The target was the pyruvate dehydrogenase E1 component subunit beta from Enterobacteriaceae, possibly a single domain of it.

Target sequence: MPGAVITLREGRDIALVATGSTVHEIVDAAELLAEQGIEAKVVSVPSIRPCDTQALLAALQGCRAVITVEEHNVNGGLGSLVAEVLAEGGAGIPLKRLGIPDGEYAAAADRGWLRQHHGFDAPAIAALARTLG

Starting nanobody, numbered sequentially along the chain: EVQLVESGGGQVETGGSLRLSCQASGSISSIKLMAWFRQRPGKEREFVATIGSKSGRTTYGSSVKGRFTISRDNAKSTVYLQMNSLKPEDTAVYYCYALGKWDQSWGQGTQVTVSS

Co-folded model of the target and the binder:
Amino acid sequence: MPGAVITLREGRDIALVATGSTVHEIVDAAELLAEQGIEAKVVSVPSIRPCDTQALLAALQGCRAVITVEEHNVNGGLGSLVAEVLAEGGAGIPLKRLGIPDGEYAAAADRGWLRQHHGFDAPAIAALARTLG
Amino acid sequence: EVQLVESGGGQVETGGSLRLSCQASGSISSIKLMAWFRQRPGKEREFVATIGSKSGRTTYGSSVKGRFTISRDNAKSTVYLQMNSLKPEDTAVYYCYALGKWDQSWGQGTQVTVSS
Repeated sequence: MPGAVITLREGRDIALVATGSTVHEIVDAAELLAEQGIEAKVVSVPSIRPCDTQALLAALQGCRAVITVEEHNVNGGLGSLVAEVLAEGGAGIPLKRLGIPDGEYAAAADRGWLRQHHGFDAPAIAALARTLG
Repeated sequence: EVQLVESGGGQVETGGSLRLSCQASGSISSIKLMAWFRQRPGKEREFVATIGSKSGRTTYGSSVKGRFTISRDNAKSTVYLQMNSLKPEDTAVYYCYALGKWDQSWGQGTQVTVSS
């Protein structure tokens, strides 16, 4: 389903949004948050081009904050798409974007180490979400 | 790789019940969650219910909460969707979904038709 936005877990507090191989990290983060009484919404965006931006906005409405997670640079990827959608939709929802900062490249690095090093493995995502709640 | 096979669809009257089954096979130890989605006529595929593989925690779409129950039988590697108090607007193709660490899988879908 090109451009589909896939809700994997309903919630009403923080929305966790990921693309590609980072989706399992937000699923695990939501489980950690549930242990603390926080009901995170989990949204997978398999493709950012194309993406059903109306469905994405609808999925994020009502949440008090959004965290995006991606293994790519935060600029020009999922985080940028969500930022545009929230801004154009007038949602006023705070956004935190997790990914590889501009100028960094670690092609030979283990994916798990890369996620831990840049703060977007499941424990780090859950910790950030708690500070926003 | 995980393969998913749905069953249990069919025709039922308004107010009736059906139970869908989804049996997973293949690399099932890697599964993080399983879910049911549906595609109503002329609509996009939408979320119905999710169950976490380890925790067993469930969440539901607002249109089905209180009427549908997702459950699992780990010994059979099977996830169920018990659908009660069915309405004509529940008519859809229902899809099983599994998310693993490295992949995701969809079933082929099973038709549920709720007559007036």

All structures and binding outcomes below were predicted by modeling, and none was measured.

## Design 1: position 101

Changing lysine 101 to glutamine in CDR3 was predicted to weaken binding greatly relative to the starting nanobody, which remained the reference. Lys101 had rested against the target's helical His24, whereas the variant could not be placed reliably on the target. Glutamine is shorter and uncharged, so lysine's reach, its charge or both may have mattered.

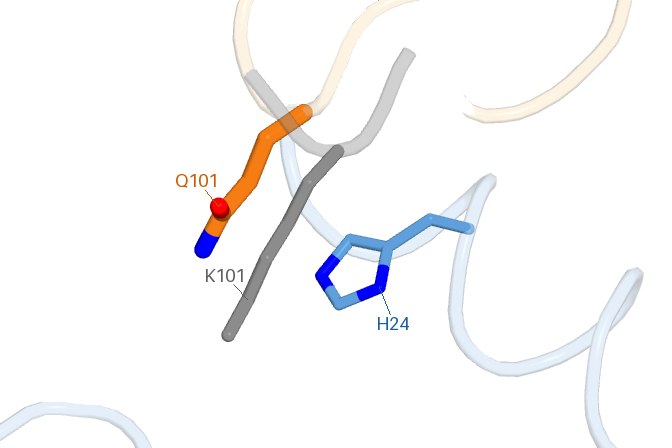
Lysine 101 to glutamine near target His24, with the old side chain in gray, the new one in orange and the target in blue. Each close-up shows one of several predicted models, with close polar atoms joined by dashes; the text goes by what most predictions agree on, which may be fewer bonds.

## Design 2: positions 50 and 99

With threonine 50 to valine in CDR2 and leucine 99 to isoleucine in CDR3, predicted affinity fell sharply, and neither edit was kept. Thr50 had packed against the target's strand residue Leu8 and hydrogen-bonded to its backbone, while Leu99 had touched the target's helical Val23 and Val27. Valine lacks threonine's hydroxyl, and isoleucine branches closer to the backbone than leucine. Either difference could explain why no dependable complex emerged.

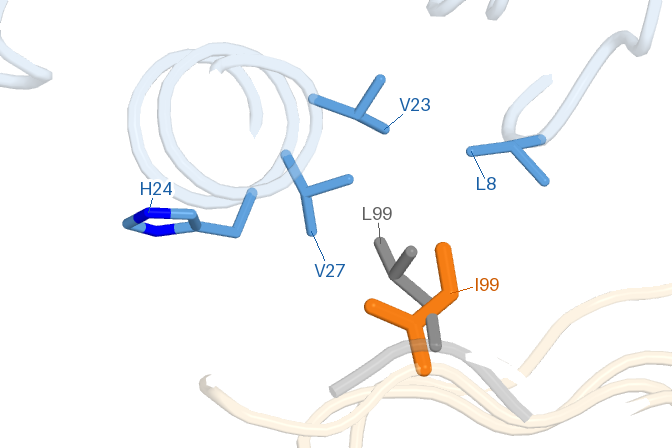
Leucine 99 to isoleucine, overlaid on the earlier pose, with target Leu8, Val23, His24 and Val27.

## Design 3: positions 102 and 103

Tryptophan 102 to tyrosine and aspartate 103 to serine, both in CDR3, were together favored by the calculation, and this design became the reference. Trp102 had only grazed the target's Arg111, and neither Asp103 nor the two new residues held a persistent contact. The contacts therefore did not explain the gain, which could not be assigned to either edit.

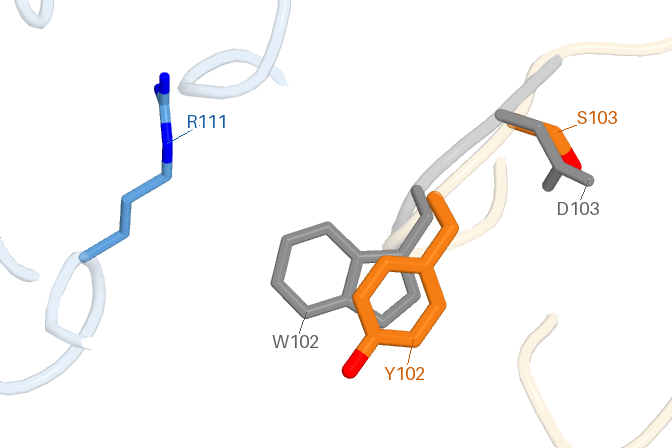
Tryptophan 102 to tyrosine and aspartate 103 to serine, with target Arg111.

## Design 4: positions 33 and 101

The design carrying leucine 33 to phenylalanine in CDR1 and lysine 101 to valine was far inferior by the score and was set aside. In the reference, Leu33 lay against the target's Val27 and Lys101 against His24. The variant's binding mode was uncertain. A rigid ring might have crowded position 33, although valine also removed the length and charge of Lys101, whose replacement alone had been costly in design 1.

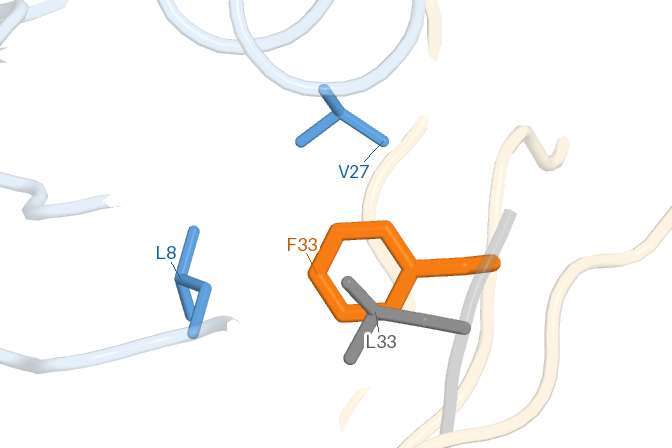
Leucine 33 to phenylalanine, with target Leu8 and Val27.

## Design 5: positions 57 and 101

Arginine 57 to aspartate in CDR2, combined with lysine 101 to arginine, was strongly disfavored by the calculation, leaving the reference unchanged. Arg57 had formed a salt bridge with the target's Glu31 and packed against Ala34, despite lying near the like-charged Arg9. Aspartate would replace that salt bridge with possible repulsion. Arginine at 101 preserved the charge beside His24 but changed the shape. The model gave no reliable arrangement, and the two effects could not be separated.

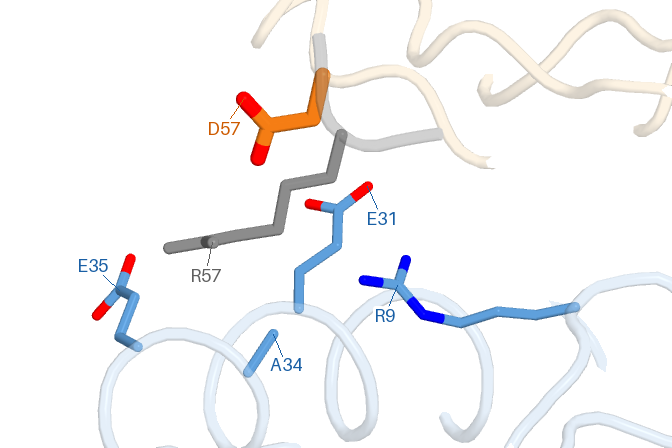
Arginine 57 to aspartate, with target Arg9, Glu31, Ala34 and Glu35.

## Design 6: positions 33 and 59

Predicted affinity fell with leucine 33 to methionine and, in CDR2, threonine 59 to tyrosine, so both were dropped. Met33 maintained the contact with the target's Val27. Thr59 had packed against the target's Arg9 and Glu10 and hydrogen-bonded to the Glu10 backbone, whereas Tyr59 engaged only Arg9, through packing and a hydrogen bond.

Elsewhere, framework Phe37 gained contacts with the target's Thr7 and Leu8, and framework Phe47 with Leu8. Thr50 lost its packing against Leu8, and Arg57 was no longer close to Arg9. The added contacts apparently did not offset the losses, among which the Glu10 backbone bond was a plausible cost.

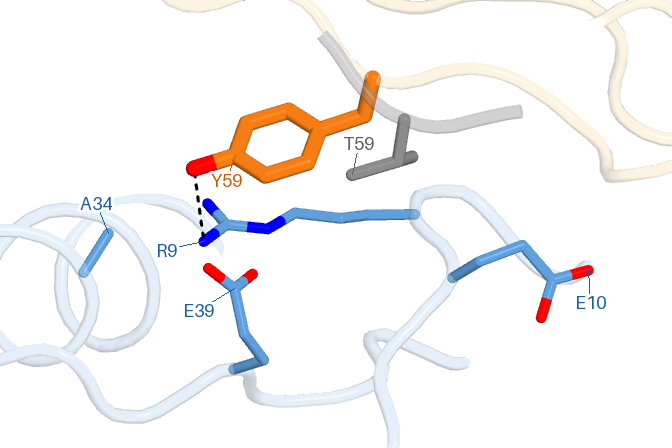
Threonine 59 to tyrosine, with target Arg9, Glu10, Ala34 and Glu39.

## Design 7: positions 59 and 97

Threonine 59 to isoleucine, together with tyrosine 97 to tryptophan in CDR3, was predicted to weaken binding substantially. The reference was retained, and the variant had no well-defined placement. Isoleucine lacked the hydroxyl that probably linked Thr59 to the target's Glu10 backbone, and tryptophan may have been too large where Tyr97 met the target's Leu8.

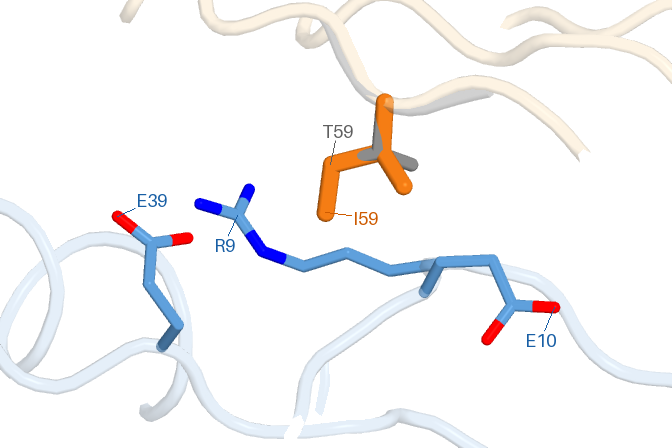
Threonine 59 to isoleucine, superimposed on the earlier pose, with target Arg9, Glu10 and Glu39.

## Design 8: position 100

Predicted affinity rose with glycine 100 to methionine in CDR3, and the edit was carried forward in a new reference. Gly100 had brushed the target's His24, while Met100 made no lasting contact. Nearby, however, Tyr102 came to rest against the target's Ser21 and His24, and Lys32 in CDR1 lost its packing against Asp28 but kept their salt bridge. The benefit was presumably indirect, perhaps because replacing a flexible glycine restricted the loop's conformation.

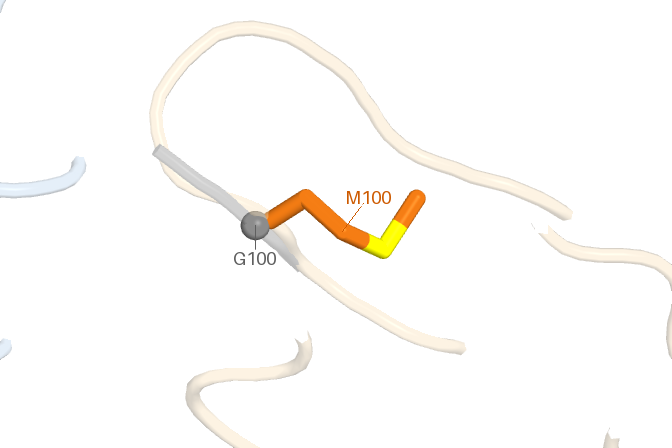
Glycine 100 to methionine, with no target residue near enough to be drawn.

## Design 9: position 97

Tyrosine 97 to phenylalanine left predicted affinity essentially unchanged, and tyrosine was retained. Both rings packed against the target's Leu8, suggesting that this nonpolar contact depended on the ring and had little need of the hydroxyl.

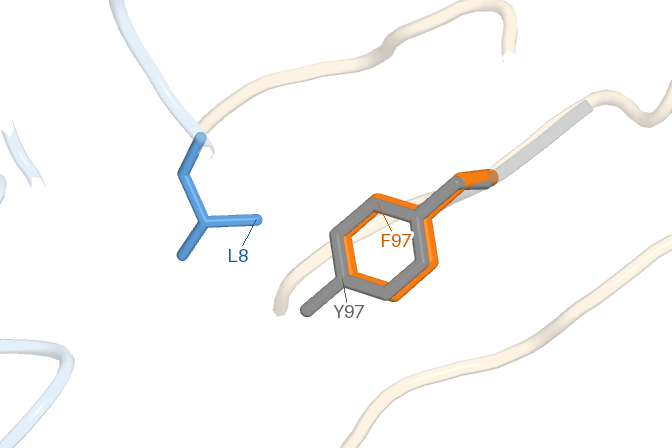
Tyrosine 97 to phenylalanine, with target Leu8.

## Design 10: position 55

The calculation strongly disfavored serine 55 to isoleucine in CDR2, so the reference stood. Ser55 had hydrogen-bonded to the target's Glu31, which Ile55 scarcely reached, and Tyr102 also lost its contact with His24. A hydrocarbon side chain cannot donate a hydrogen bond to a carboxylate, which probably accounted for much of the penalty.

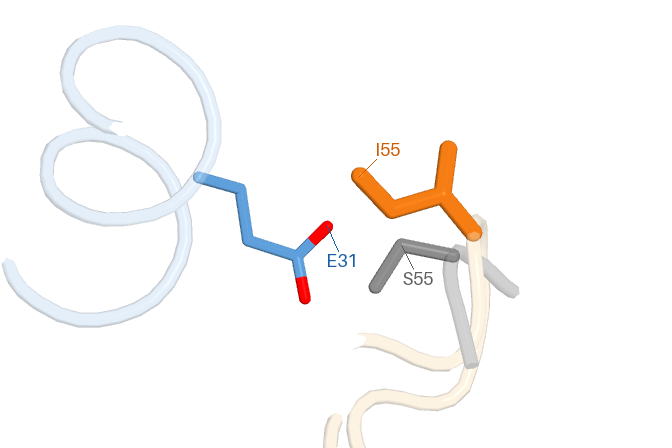
Serine 55 to isoleucine, with target Glu31.

## Design 11: position 59

Threonine 59 to alanine caused a large fall in predicted affinity and was not adopted. The variant did not settle into a credible complex. Alanine lacked both the hydroxyl and some of the bulk that threonine had presented to the target's Arg9 and Glu10. This single edit showed that the position mattered in its own right. Together with the tyrosine and isoleucine variants, it suggested a need for a hydroxyl held close to the binder's backbone.

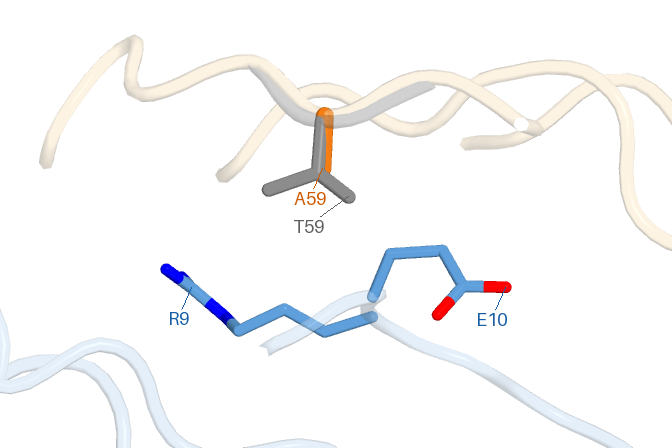
Threonine 59 to alanine, placed on the earlier pose, with target Arg9 and Glu10.

## Design 12: positions 32 and 102

Pairing lysine 32 to glycine with tyrosine 102 to tryptophan gave a design far inferior by the score, and both edits were discarded. Glycine removed the side chain that had packed against the target's His24 and formed a salt bridge with Asp28. Tryptophan enlarged the ring beside Ser21 and His24. No trustworthy complex was obtained. The loss of Lys32 seemed the likelier cause, since the starting nanobody had accommodated Trp102, but the edits were not tested separately.

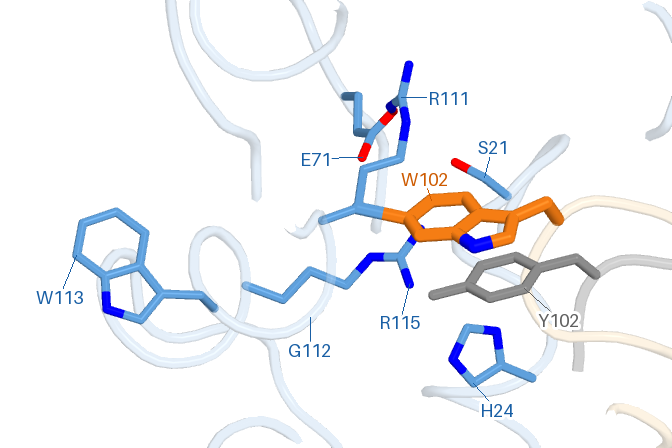
Tyrosine 102 to tryptophan, with target residues including Ser21, His24, Arg111 and Trp113.

## Design 13: position 102

With tyrosine 102 to histidine, the score was about level with that of the reference, which was kept. His102 did not sustain tyrosine's contacts with the target's Ser21 and His24. Those contacts thus appeared dispensable, and were unlikely to be the whole explanation for the gain in design 8.

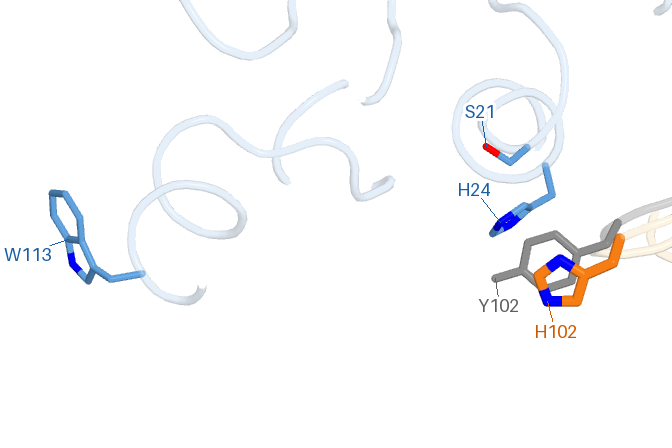
Tyrosine 102 to histidine, with target Ser21, His24 and Trp113.

## Design 14: position 52

Glycine 52 to phenylalanine in CDR2 was predicted to strengthen binding, and this design became the reference. Gly52 had made only marginal contact with the target's Glu31. The ring packed against Arg9, Val27 and Glu31, apparently filling space between the strand and the helix. Such a ring suits both valine and the hydrocarbon portions of long charged side chains.

Leu33 also gained contact with the target's Leu8, and Arg57 was no longer near Arg9. Thr50 and Thr59 lost their packing against Leu8 and Glu10, respectively, but retained their backbone hydrogen bonds.

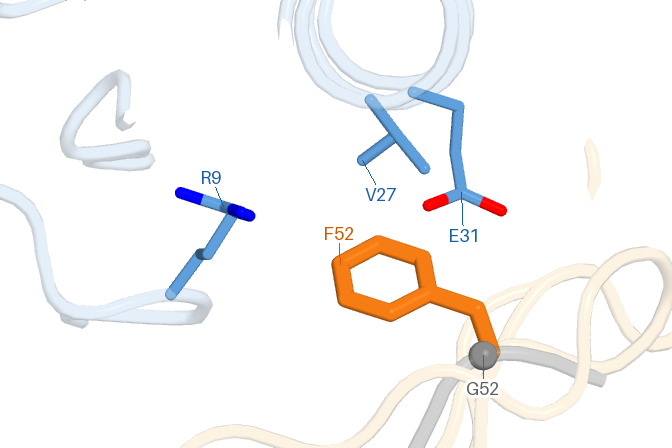
Glycine 52 to phenylalanine, with target Arg9, Val27 and Glu31.

## Design 15: positions 33 and 97

Predicted affinity dropped steeply for leucine 33 to valine with tyrosine 97 to lysine, and neither was carried forward. Leu33 had spanned the target's Leu8 and Val27, and Tyr97 had also covered Leu8. Valine shortened one side chain, while lysine put a charge beside a hydrophobic patch. Either could have left the binding mode unresolved.

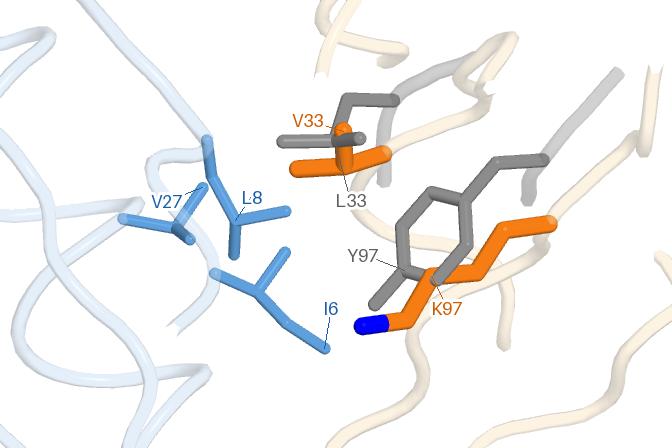
Leucine 33 to valine and tyrosine 97 to lysine, with target Ile6, Leu8 and Val27.

## Design 16: position 52

Phenylalanine 52 to glutamate was heavily disfavored by the calculation, and phenylalanine was kept. The ring had lain against the target's Arg9, Val27 and Glu31, whereas the variant could not be positioned with confidence. Although glutamate could in principle pair with Arg9, it would also bring a negative charge near Glu31 and the nonpolar Val27. Since glycine had been tolerated, that charge probably added to the cost of losing the ring.

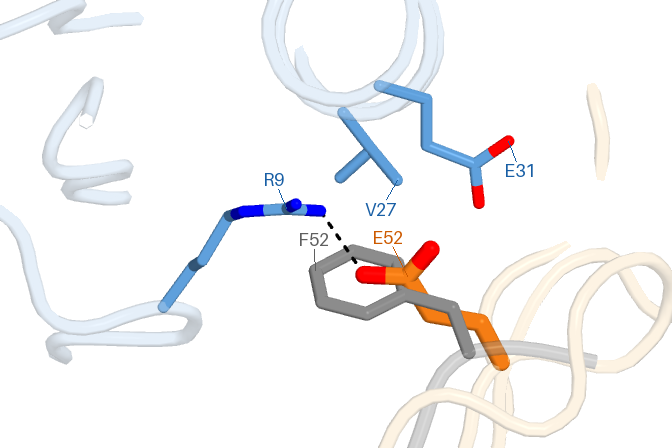
Phenylalanine 52 to glutamate, with target Arg9, Val27 and Glu31.

## Final design and target preferences

Design 14 was the best overall, with a confidently modeled interface and a far superior score to the starting nanobody. It carried glycine 52 to phenylalanine, glycine 100 to methionine, tryptophan 102 to tyrosine and aspartate 103 to serine.

Final sequence: EVQLVESGGGQVETGGSLRLSCQASGSISSIKLMAWFRQRPGKEREFVATIFSKSGRTTYGSSVKGRFTISRDNAKSTVYLQMNSLKPEDTAVYYCYALMKYSQSWGQGTQVTVSS

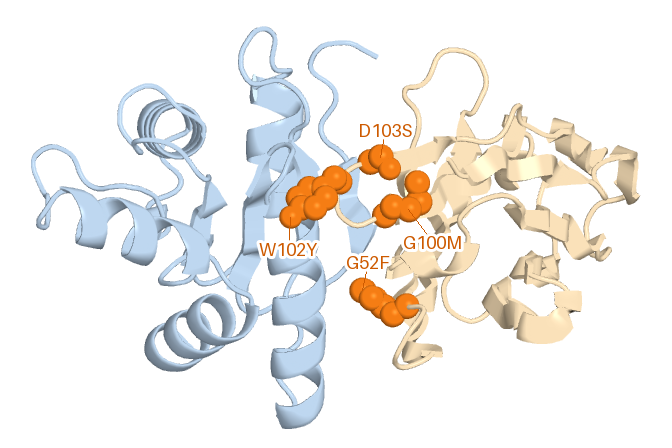
The final complex, with the target in pale blue, the binder in pale orange and side chains that differ from the start as orange spheres.

The predictions favored nonpolar coverage of the target's strand at Ile6 to Leu8 and of its helix at Val23 and Val27. The binder's Leu33, Leu99, Phe37 and Phe47 supplied this, along with tyrosine or phenylalanine at 97 and a ring at 52 reaching from Arg9 to Glu31. Around this core, the preferred designs kept Thr50 and Thr59 for hydrogen bonds to the target's backbone, Ser55 and Arg57 for Glu31, Lys32 for Asp28, and Lys101 against His24. Methionine was favored over glycine at 100 without a steady contact, and position 102 accepted tyrosine or histidine.

Single edits argued against glutamate at 52, isoleucine at 55, alanine at 59 and glutamine at 101. Evidence at 32, 33, 50, 57 and 99 came only from paired edits and was less certain. Overall, the calculations favored filling unused space while preserving existing polar contacts, and avoiding negative charge near the target's Glu31.